The starting design was an antibody Fv directed at a bacterial KTSC domain-containing protein. Its heavy chain lay across the target's helices, with the loops of CDR-H3 and the light chain along one edge.

Target sequence: MRRKPVNSASVRSIGWQDGTLEVEFVSGDVYQYFEVSEFTYAALVRSDSIGRFINTRIKPHHDFKEV

Starting design: VH: QVHLQQSGAELLRPGTSVKMSCKASGYTDDIYSMGWTKQRPGHGLEWIGDIFPEVGLGNYNEKFKGKATLTADKSSSTAYMQFSSLTSEDSAIYYCARDSEEYKTGTNMDYWGQGTSVTVSS VL: DIILTQDELSNPVTSGESVSISCRSSKSLLNSIGKNYLNWFLQRPGQSPQLLIYLASNRFSGVSDRFSGSGSGTDFTLEISRVKAEDVGVYYCQQSINDLLTFGGGTKLEIK

The predicted pose of the binder on its target:
């Protein structure tokens, strides 16, 4: 999945395709979060803190896997 | 004990506007989406749109673009919906709904407010 | 753009019987990871809608095990066993597979 870099202390890059959000953390770990709407992704991209949005809105609400 | 409290009933004249509110309480998260629906008497449920209050970003059913405006005040945990150019077809009950903090339901309509009745007099 | 069609129940239901409510979608609600984005709501007379079933088959918090959902793709069913007076109301299906949410027209349940 294509990702774009972000300005975050914990997240290096994010991408979205067909309802799947892909997140590269600064640790090098890559996770996919499922059932993330395009609208939710647009809100994430616009958020003041991408890391906090992921920890607060994405992780608690979406199934995921490490890739 | 999550709760969505909506503003009271409105009686309005055609051609005016109305702004109704939905206040959330009992939630720990301030990053969520709030959905809005319309139900005319004797009709089913119709989705209007969603808003992320944290960023002020709204997503609208095409039918309601230019008619409905979704806003929010995140400091008071209150979402708003404004309807413009009211007609008798806008007479309905309007509901807000929000996702659960505990369940991965795939929708944002886990919990619903009590509804705001809008009547547009002829 | 996704149309959900719900059939009417032809007659009031006898208390204690089982009933099935159908929902058909104009497009598949099955996503690439195998989840069906179809939800069921109950609206009792004079009340707000309440979530019953999410992702086709999962009961929401506090929902009786008399309610069960099934189906995949375009055809879905809500089953209500041992129907009680408190089950009276209108049942709506809703799709949430994309950003443009839609509801079915509703199925009214009455008890004779």
């Amino acid at each position: 999945m294509r990702r774009k870099p972000v300005n975050s202390a914990s997240v290096r890059s994010i991408g979205w395709q067909d309802g799947t959000l892909e997140v590269e953390f600064v640790s090098g770990d890559v996770y996919q979060y499922f059932e993330v709407s395009e609208f939710t992704y647009a809100a994430l991209v616009r958020s003041d803190s991408i890391g906090r949005f992921i920890n607060t809105r994405i992780k608690p609400h979406h199934d995921f896997k490490e890739v | 004990q999550v709760h969505l409290q909506q503003s009271g009933a409105e009686l309005l004249r055609p051609g005016t506007s109305v702004k109704m509110s939905c206040k959330a309480s009992g939630y720990t998260d301030d990053i969520y989406s709030m959905g809005w629906t319309k139900q005319r008497p004797g009709h089913g449920l119709e989705w209007i749109g969603d808003i992320f209050p944290e960023v002020g970003l709204g997503n609208y059913n095409e039918k309601f673009k230019g008619k409905a405006t979704l806003t929010a005040d995140k400091s008071s945990s209150t979402a708003y919906m404004q309807f413009s150019s009211l007609t008798s077809e806008d007479s309905a009950i309007y509901y807000c709904a929000r996702d659960s903090e505990e369940y991965k339901t795939g929708t944002n309509m886990d919990y619903w407010g009590q509804g705001t009745s809008v009547t547009v007099s002829s | 753009d996704i149309i959900l069609t719900q059939d009417e129940l032809s007659n009031p239901v006898t208390s204690g019987e089982s009933v099935s409510i159908s929902c058909r979608s104009s497009k598949s609600l099955l996503n690439s990871i195998g989840k069906n984005y179809l939800n069921w709501f109950l609206q009792r007379p004079g009340q707000s809608p309440q979530l019953l079933i999410y992702l086709a088959s999962n009961r929401f918090s506090g929902v009786s095990d008399r309610f069960s959902g099934s189906g995949s793709g375009t055809d879905f069913t809500l089953e209500i066993s041992r129907v009680k007076a408190e089950d009276v109301g209108v049942y709506y299906c809703q799709q949430s597979i994309n950003d443009l949410l839609t509801f079915g027209g509703g199925t009214k349940l009455e008890i004779k």

Residues are numbered sequentially along each chain, not by an antibody scheme. All structures and effects on binding described here are computed predictions, and none was measured.

At the centre, heavy-chain F52 rested against target F39, T40, A43, F53 and R57. Heavy-chain V55 and L57 covered the helical surface around target A43 and R46, and heavy-chain I31 lay on target R52, F53 and T56. Salt bridges joined heavy-chain D30 to target R52, heavy-chain D99 to target R57, and both heavy-chain K104 and light-chain K35 to target D63. Light-chain D99 hydrogen-bonded to target S37 and the backbone of target F39. This design was the first reference, the best so far, on which each variant was built and against which it was compared.

Heavy-chain D99->G/E102->A with light-chain I33->L scored far below the reference. Heavy-chain D99 had paired with target R57 and touched target H61, and glycine offers neither charge nor side chain. Heavy-chain E102 had no stable contact, while light-chain I33 had rested on target F34. The lost salt bridge was a plausible cause, but the variant could not be placed reliably on the target.

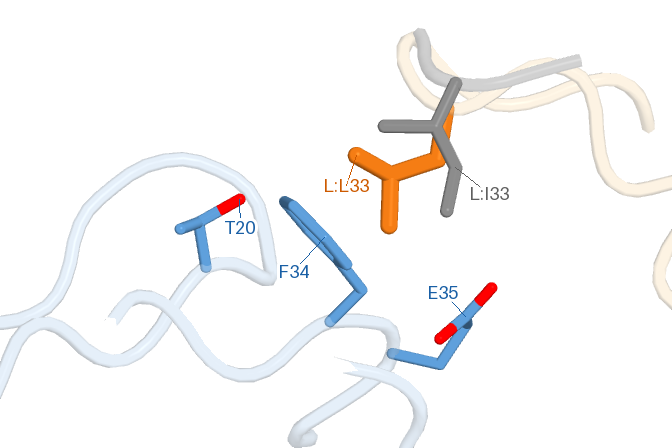
Light-chain I33->L laid onto the reference pose near target F34 and E35, with the old side chain gray, the new one orange and target residues blue. In every panel, a dashed line is a polar contact in that particular model; some don't hold up in repeat predictions, and the text doesn't count them.

Predicted affinity decreased sharply with heavy-chain G58->I and light-chain I33->F/Y37->F, and the binding mode became uncertain. Heavy-chain G58 had only grazed target F39, so a branched side chain there may have strained CDR-H2. In the light chain, position 33 grew beside target F34, and Y37 lost its hydroxyl beside target E35. The effects could not be separated.

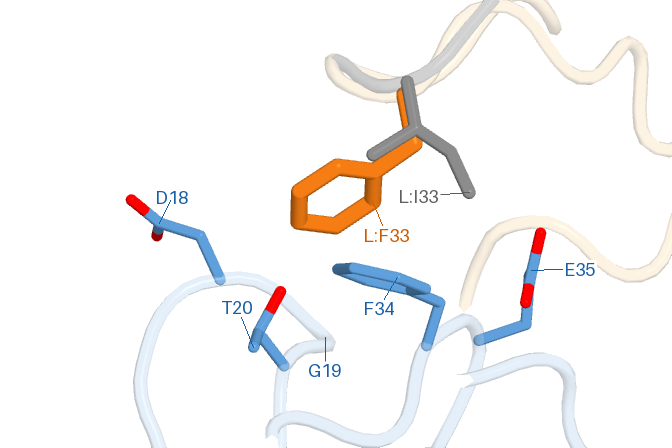
Light-chain I33->F laid onto the reference pose near target T20, F34 and E35.

Heavy-chain I31->P/I51->P/L57->W was predicted to be severely damaging. I31 had covered target R52, F53 and T56, I51 had brushed target F39, and L57 had lain over target F39, A42, A43 and R46. Prolines restrict the backbone and may have distorted the loops, while tryptophan is much bulkier than leucine. No dependable complex emerged to test either explanation.

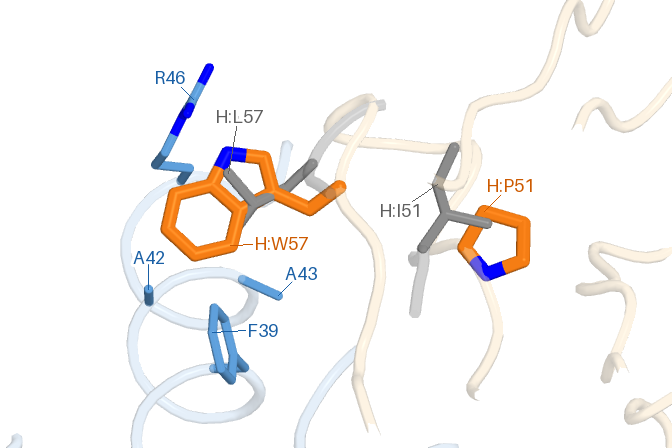
Heavy-chain L57->W and I51->P with target F39, A42, A43 and R46.

Heavy-chain F52->W/E54->D/D99->E also scored far below the reference, with no settled placement. Each substitution kept its chemical class but changed its reach. The central ring grew, the acid near the like-charged target D48 shortened, and the acid paired with target R57 lengthened. Together, these conservative changes may have disturbed a close fit.

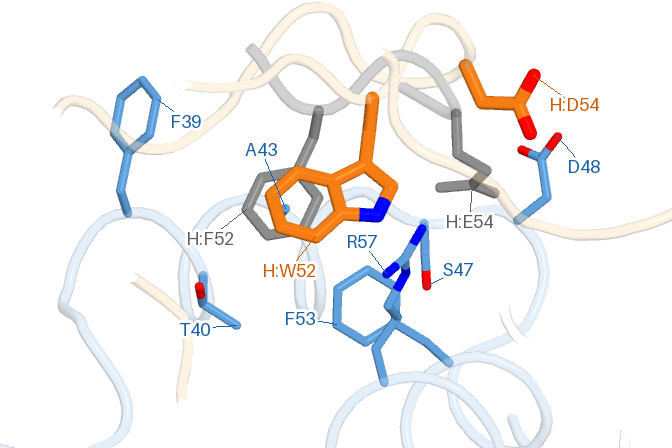
Heavy-chain F52->W and E54->D with target F39, S47, D48, F53 and R57.

With heavy-chain D30->L/F52->L/L57->F, predicted affinity decreased greatly. Leucine at position 30 could not keep the salt bridge to target R52. The other substitutions removed the ring between target F39 and F53 and added one near target A42 and R46. Any of these could have contributed, and the new contacts could not be determined.

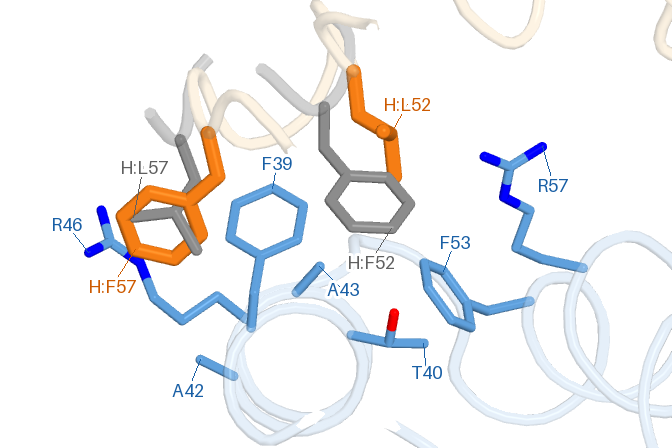
Heavy-chain L57->F and F52->L with target F39, A43, R46 and F53.

Heavy-chain Y32->G/I51->R with light-chain Y37->L was predicted to be highly damaging and left the complex poorly defined. Light-chain Y37 had lain against target E35, but the two heavy-chain residues had little or no contact with the target. They may instead have supported the loops, a role that a flexible glycine and a charged arginine could fill poorly.

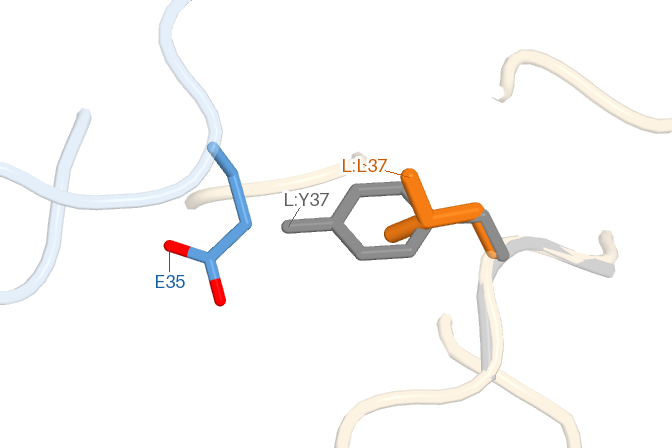
Light-chain Y37->L laid onto the reference pose near target E35.

Light-chain I33->F alone scored far above the reference. The phenylalanine kept the contact with target F34 and extended it to target E35, probably because the broader side chain covered more of this edge. Light-chain K35 also gained packing and a salt bridge with target E35, while heavy-chain K104 stopped packing against target H62. This variant became the reference. The earlier failure that included I33->F therefore seemed to stem from its companion substitutions or their combination with it.

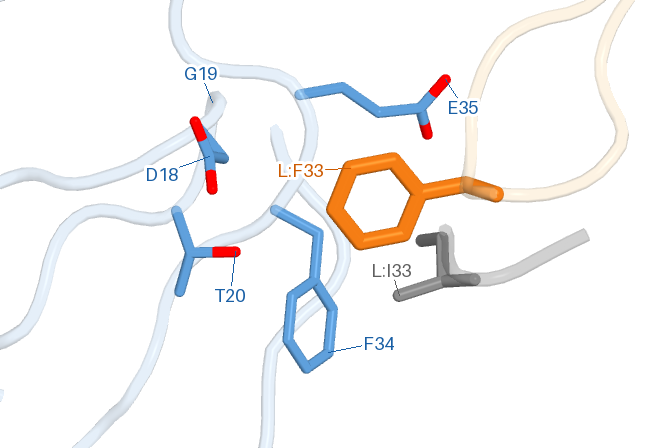
Light-chain I33->F with target T20, F34 and E35.

Predicted affinity decreased steeply with heavy-chain D29->I/L57->S/G58->F. D29 had touched target T56. Serine at position 57 would cover much less of the helix around target F39 and A42, and phenylalanine put bulk where G58 had none. These explanations remained tentative because the variant had no reliable position on the target.

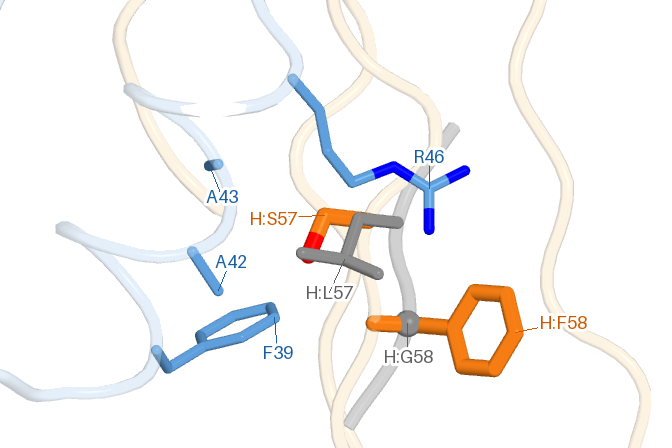
Heavy-chain L57->S and G58->F laid onto the reference pose near target F39, A42, A43 and R46.

Heavy-chain F52->L/L57->E with light-chain F33->H scored far below the reference. The central ring was removed, a charge was placed on the largely nonpolar patch at target F39, A42 and A43, and a more polar ring faced target F34. Reduced hydrophobic packing was a reasonable explanation, though the model gave no trustworthy complex.

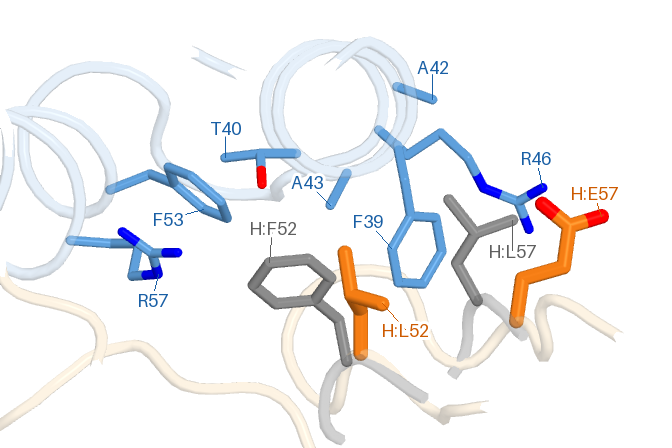
Heavy-chain F52->L and L57->E laid onto the reference pose near target F39, A43, R46 and F53.

On its own, heavy-chain F52->W was predicted to be strongly damaging. Phenylalanine had fitted among target F39, T40, A43, F53 and R57, whereas the tryptophan variant found no consistent placement. The larger ring was apparently hard to accommodate with the rest of this sequence unchanged.

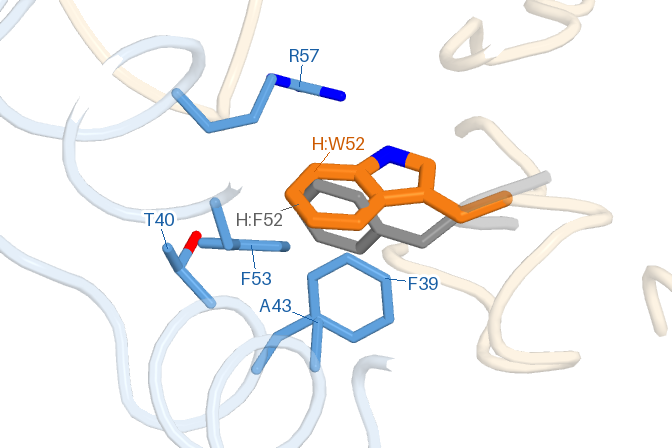
Heavy-chain F52->W with target F39, T40, A43, F53 and R57.

Heavy-chain F52->L alone brought a large decrease in predicted affinity, again with an unresolved binding mode. Leucine is hydrophobic but lacks the flat aromatic face that had met target F39 and F53. This suggested that hydrophobicity was not enough here, in agreement with both combinations that contained F52->L.

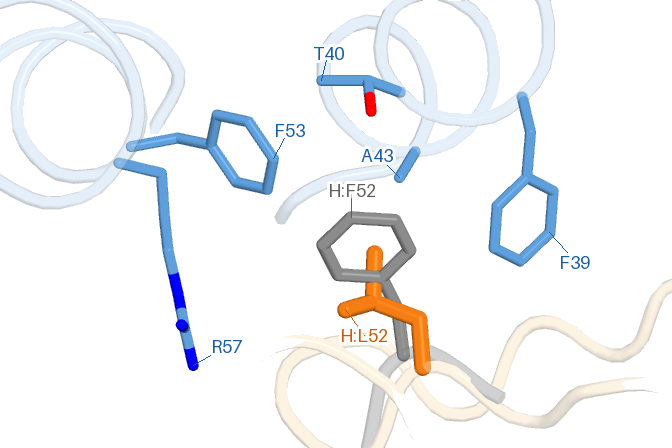
Heavy-chain F52->L with target F39, T40, A43, F53 and R57.

Heavy-chain F52->W/Y103->P with light-chain K35->R was predicted to be advantageous, and all three substitutions were carried forward. Heavy-chain W52 contacted the same target residues as phenylalanine had, and light-chain R35 kept the salt bridges to target E35 and D63. Heavy-chain P103 lightly touched target P60 as well as H61, which tyrosine had grazed. Nearby, heavy-chain D99 gained packing against target R57, and heavy-chain S100 formed a backbone hydrogen bond with that arginine. Since tryptophan alone had scored far below the same reference, its effect depended on one or both companions. Proline may have reshaped CDR-H3 to suit the larger ring, but no variant isolated it.

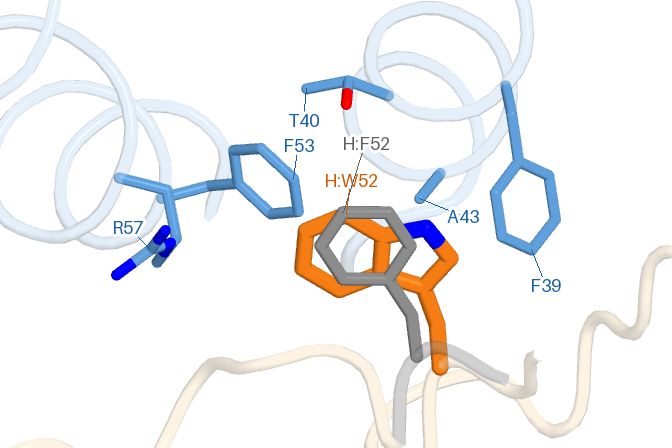
Heavy-chain F52->W with target F39, T40, A43, F53 and R57.

Predicted affinity increased with heavy-chain P53->V/D110->A and light-chain F33->L, and this variant became the reference. Light-chain L33 still covered target F34 and E35, so a ring was not required there. Neither heavy-chain position held a stable target contact before or after, suggesting that any effect was through loop shape. Heavy-chain W52 gained a hydrogen bond to the backbone of target F39, heavy-chain framework K74 a salt bridge to target D48, and heavy-chain E102 a backbone hydrogen bond with target H61. Heavy-chain D29 and I31 left target T56, and heavy-chain D99 lost its packing against target R57 while keeping the salt bridge. The new polar contacts may have outweighed these losses, but no single substitution could be credited.

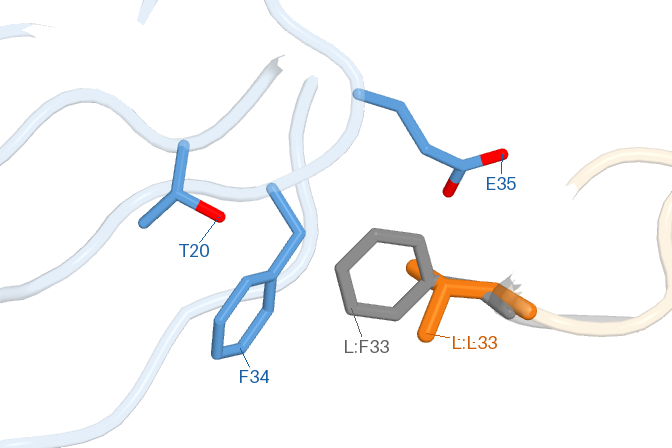
Light-chain F33->L with target T20, F34 and E35.

Heavy-chain L57->Y/E102->W with light-chain Y37->P scored far below the reference. Heavy-chain Y57 still lay on target F39, A42 and R46, but heavy-chain W102 lost the backbone hydrogen bond with target H61 and only brushed target T56. Light-chain P37 could not replace the hydrogen bond that tyrosine had by then made to target E35. The Fv shifted, and heavy-chain E54 lost its hydrogen bonds to target S47 and the backbone of target D48. Losing polar anchors on both sides of the site probably contributed.

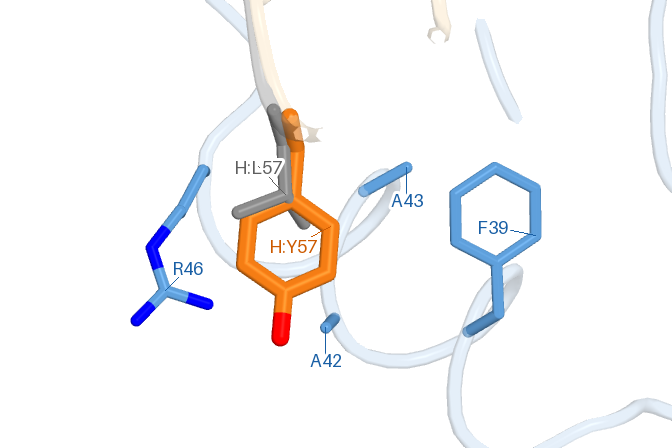
Heavy-chain L57->Y with target F39, A42, A43 and R46.

Heavy-chain I31->L was predicted to be damaging. Isoleucine had contacted target R52, F53 and R57 in the reference, while leucine reached only R52 and F53. A new salt bridge between heavy-chain E54 and target R52 evidently did not compensate. Isoleucine branches closer to the backbone, which may have suited this helical surface better.

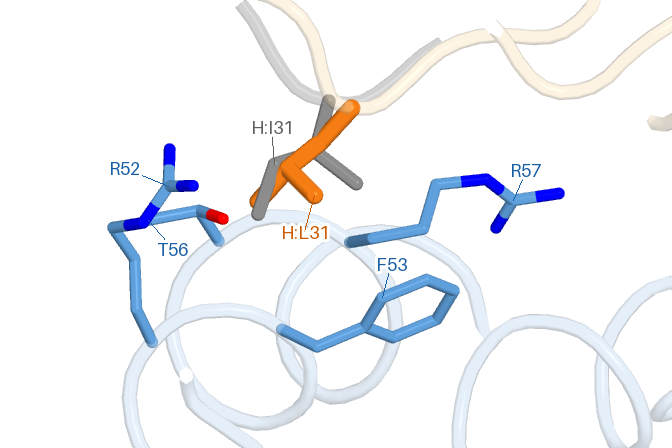
Heavy-chain I31->L with target R52, F53, T56 and R57.

The best design overall carried heavy-chain F52->W/P53->V/Y103->P/D110->A and light-chain I33->L/K35->R. It scored far above the starting design, and its interface was predicted with confidence.

Final design: VH: QVHLQQSGAELLRPGTSVKMSCKASGYTDDIYSMGWTKQRPGHGLEWIGDIWVEVGLGNYNEKFKGKATLTADKSSSTAYMQFSSLTSEDSAIYYCARDSEEPKTGTNMAYWGQGTSVTVSS VL: DIILTQDELSNPVTSGESVSISCRSSKSLLNSLGRNYLNWFLQRPGQSPQLLIYLASNRFSGVSDRFSGSGSGTDFTLEISRVKAEDVGVYYCQQSINDLLTFGGGTKLEIK

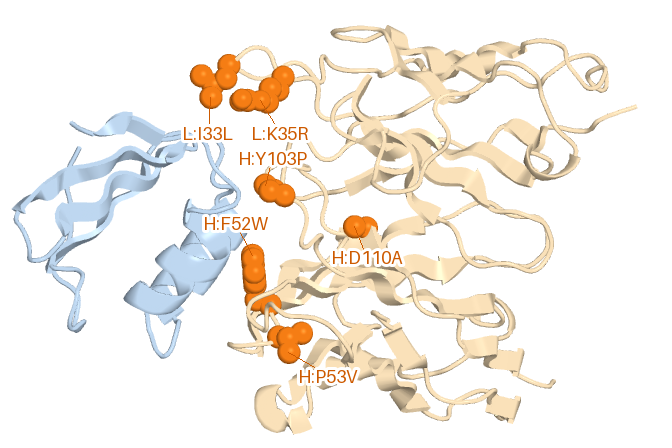
The whole final complex, with the target pale blue, the binder pale orange and side chains that differ from the start as orange spheres.

For this target, the predictions favored an aromatic residue at heavy-chain 52, set among target F39, A43, F53 and R57. Phenylalanine served at first, and tryptophan was favorable only alongside heavy-chain P103 and light-chain R35. The preferred neighbours were aliphatic, with isoleucine at heavy-chain 31 and the retained V55 and L57 over the adjacent helix. Light-chain 33 did best with a hydrophobic side chain reaching both target F34 and E35, either phenylalanine or, in the final background, leucine.

Around this core, the best-scoring design kept complementary charges. Heavy-chain D30 and D99 met target R52 and R57, heavy-chain K74 met target D48, heavy-chain K104 met target D63, and light-chain R35 bridged target E35 and D63. Light-chain Y37 and D99 added hydrogen bonds to target E35 and S37, respectively. The clearest substitutions to avoid were leucine at heavy-chain 31 or 52, and tryptophan at heavy-chain 52 without supporting changes. Replacing heavy-chain D30, I51, L57, G58, D99 or E102, or light-chain Y37, always accompanied a large predicted loss, but these were changed only in combinations, so their individual importance remained uncertain.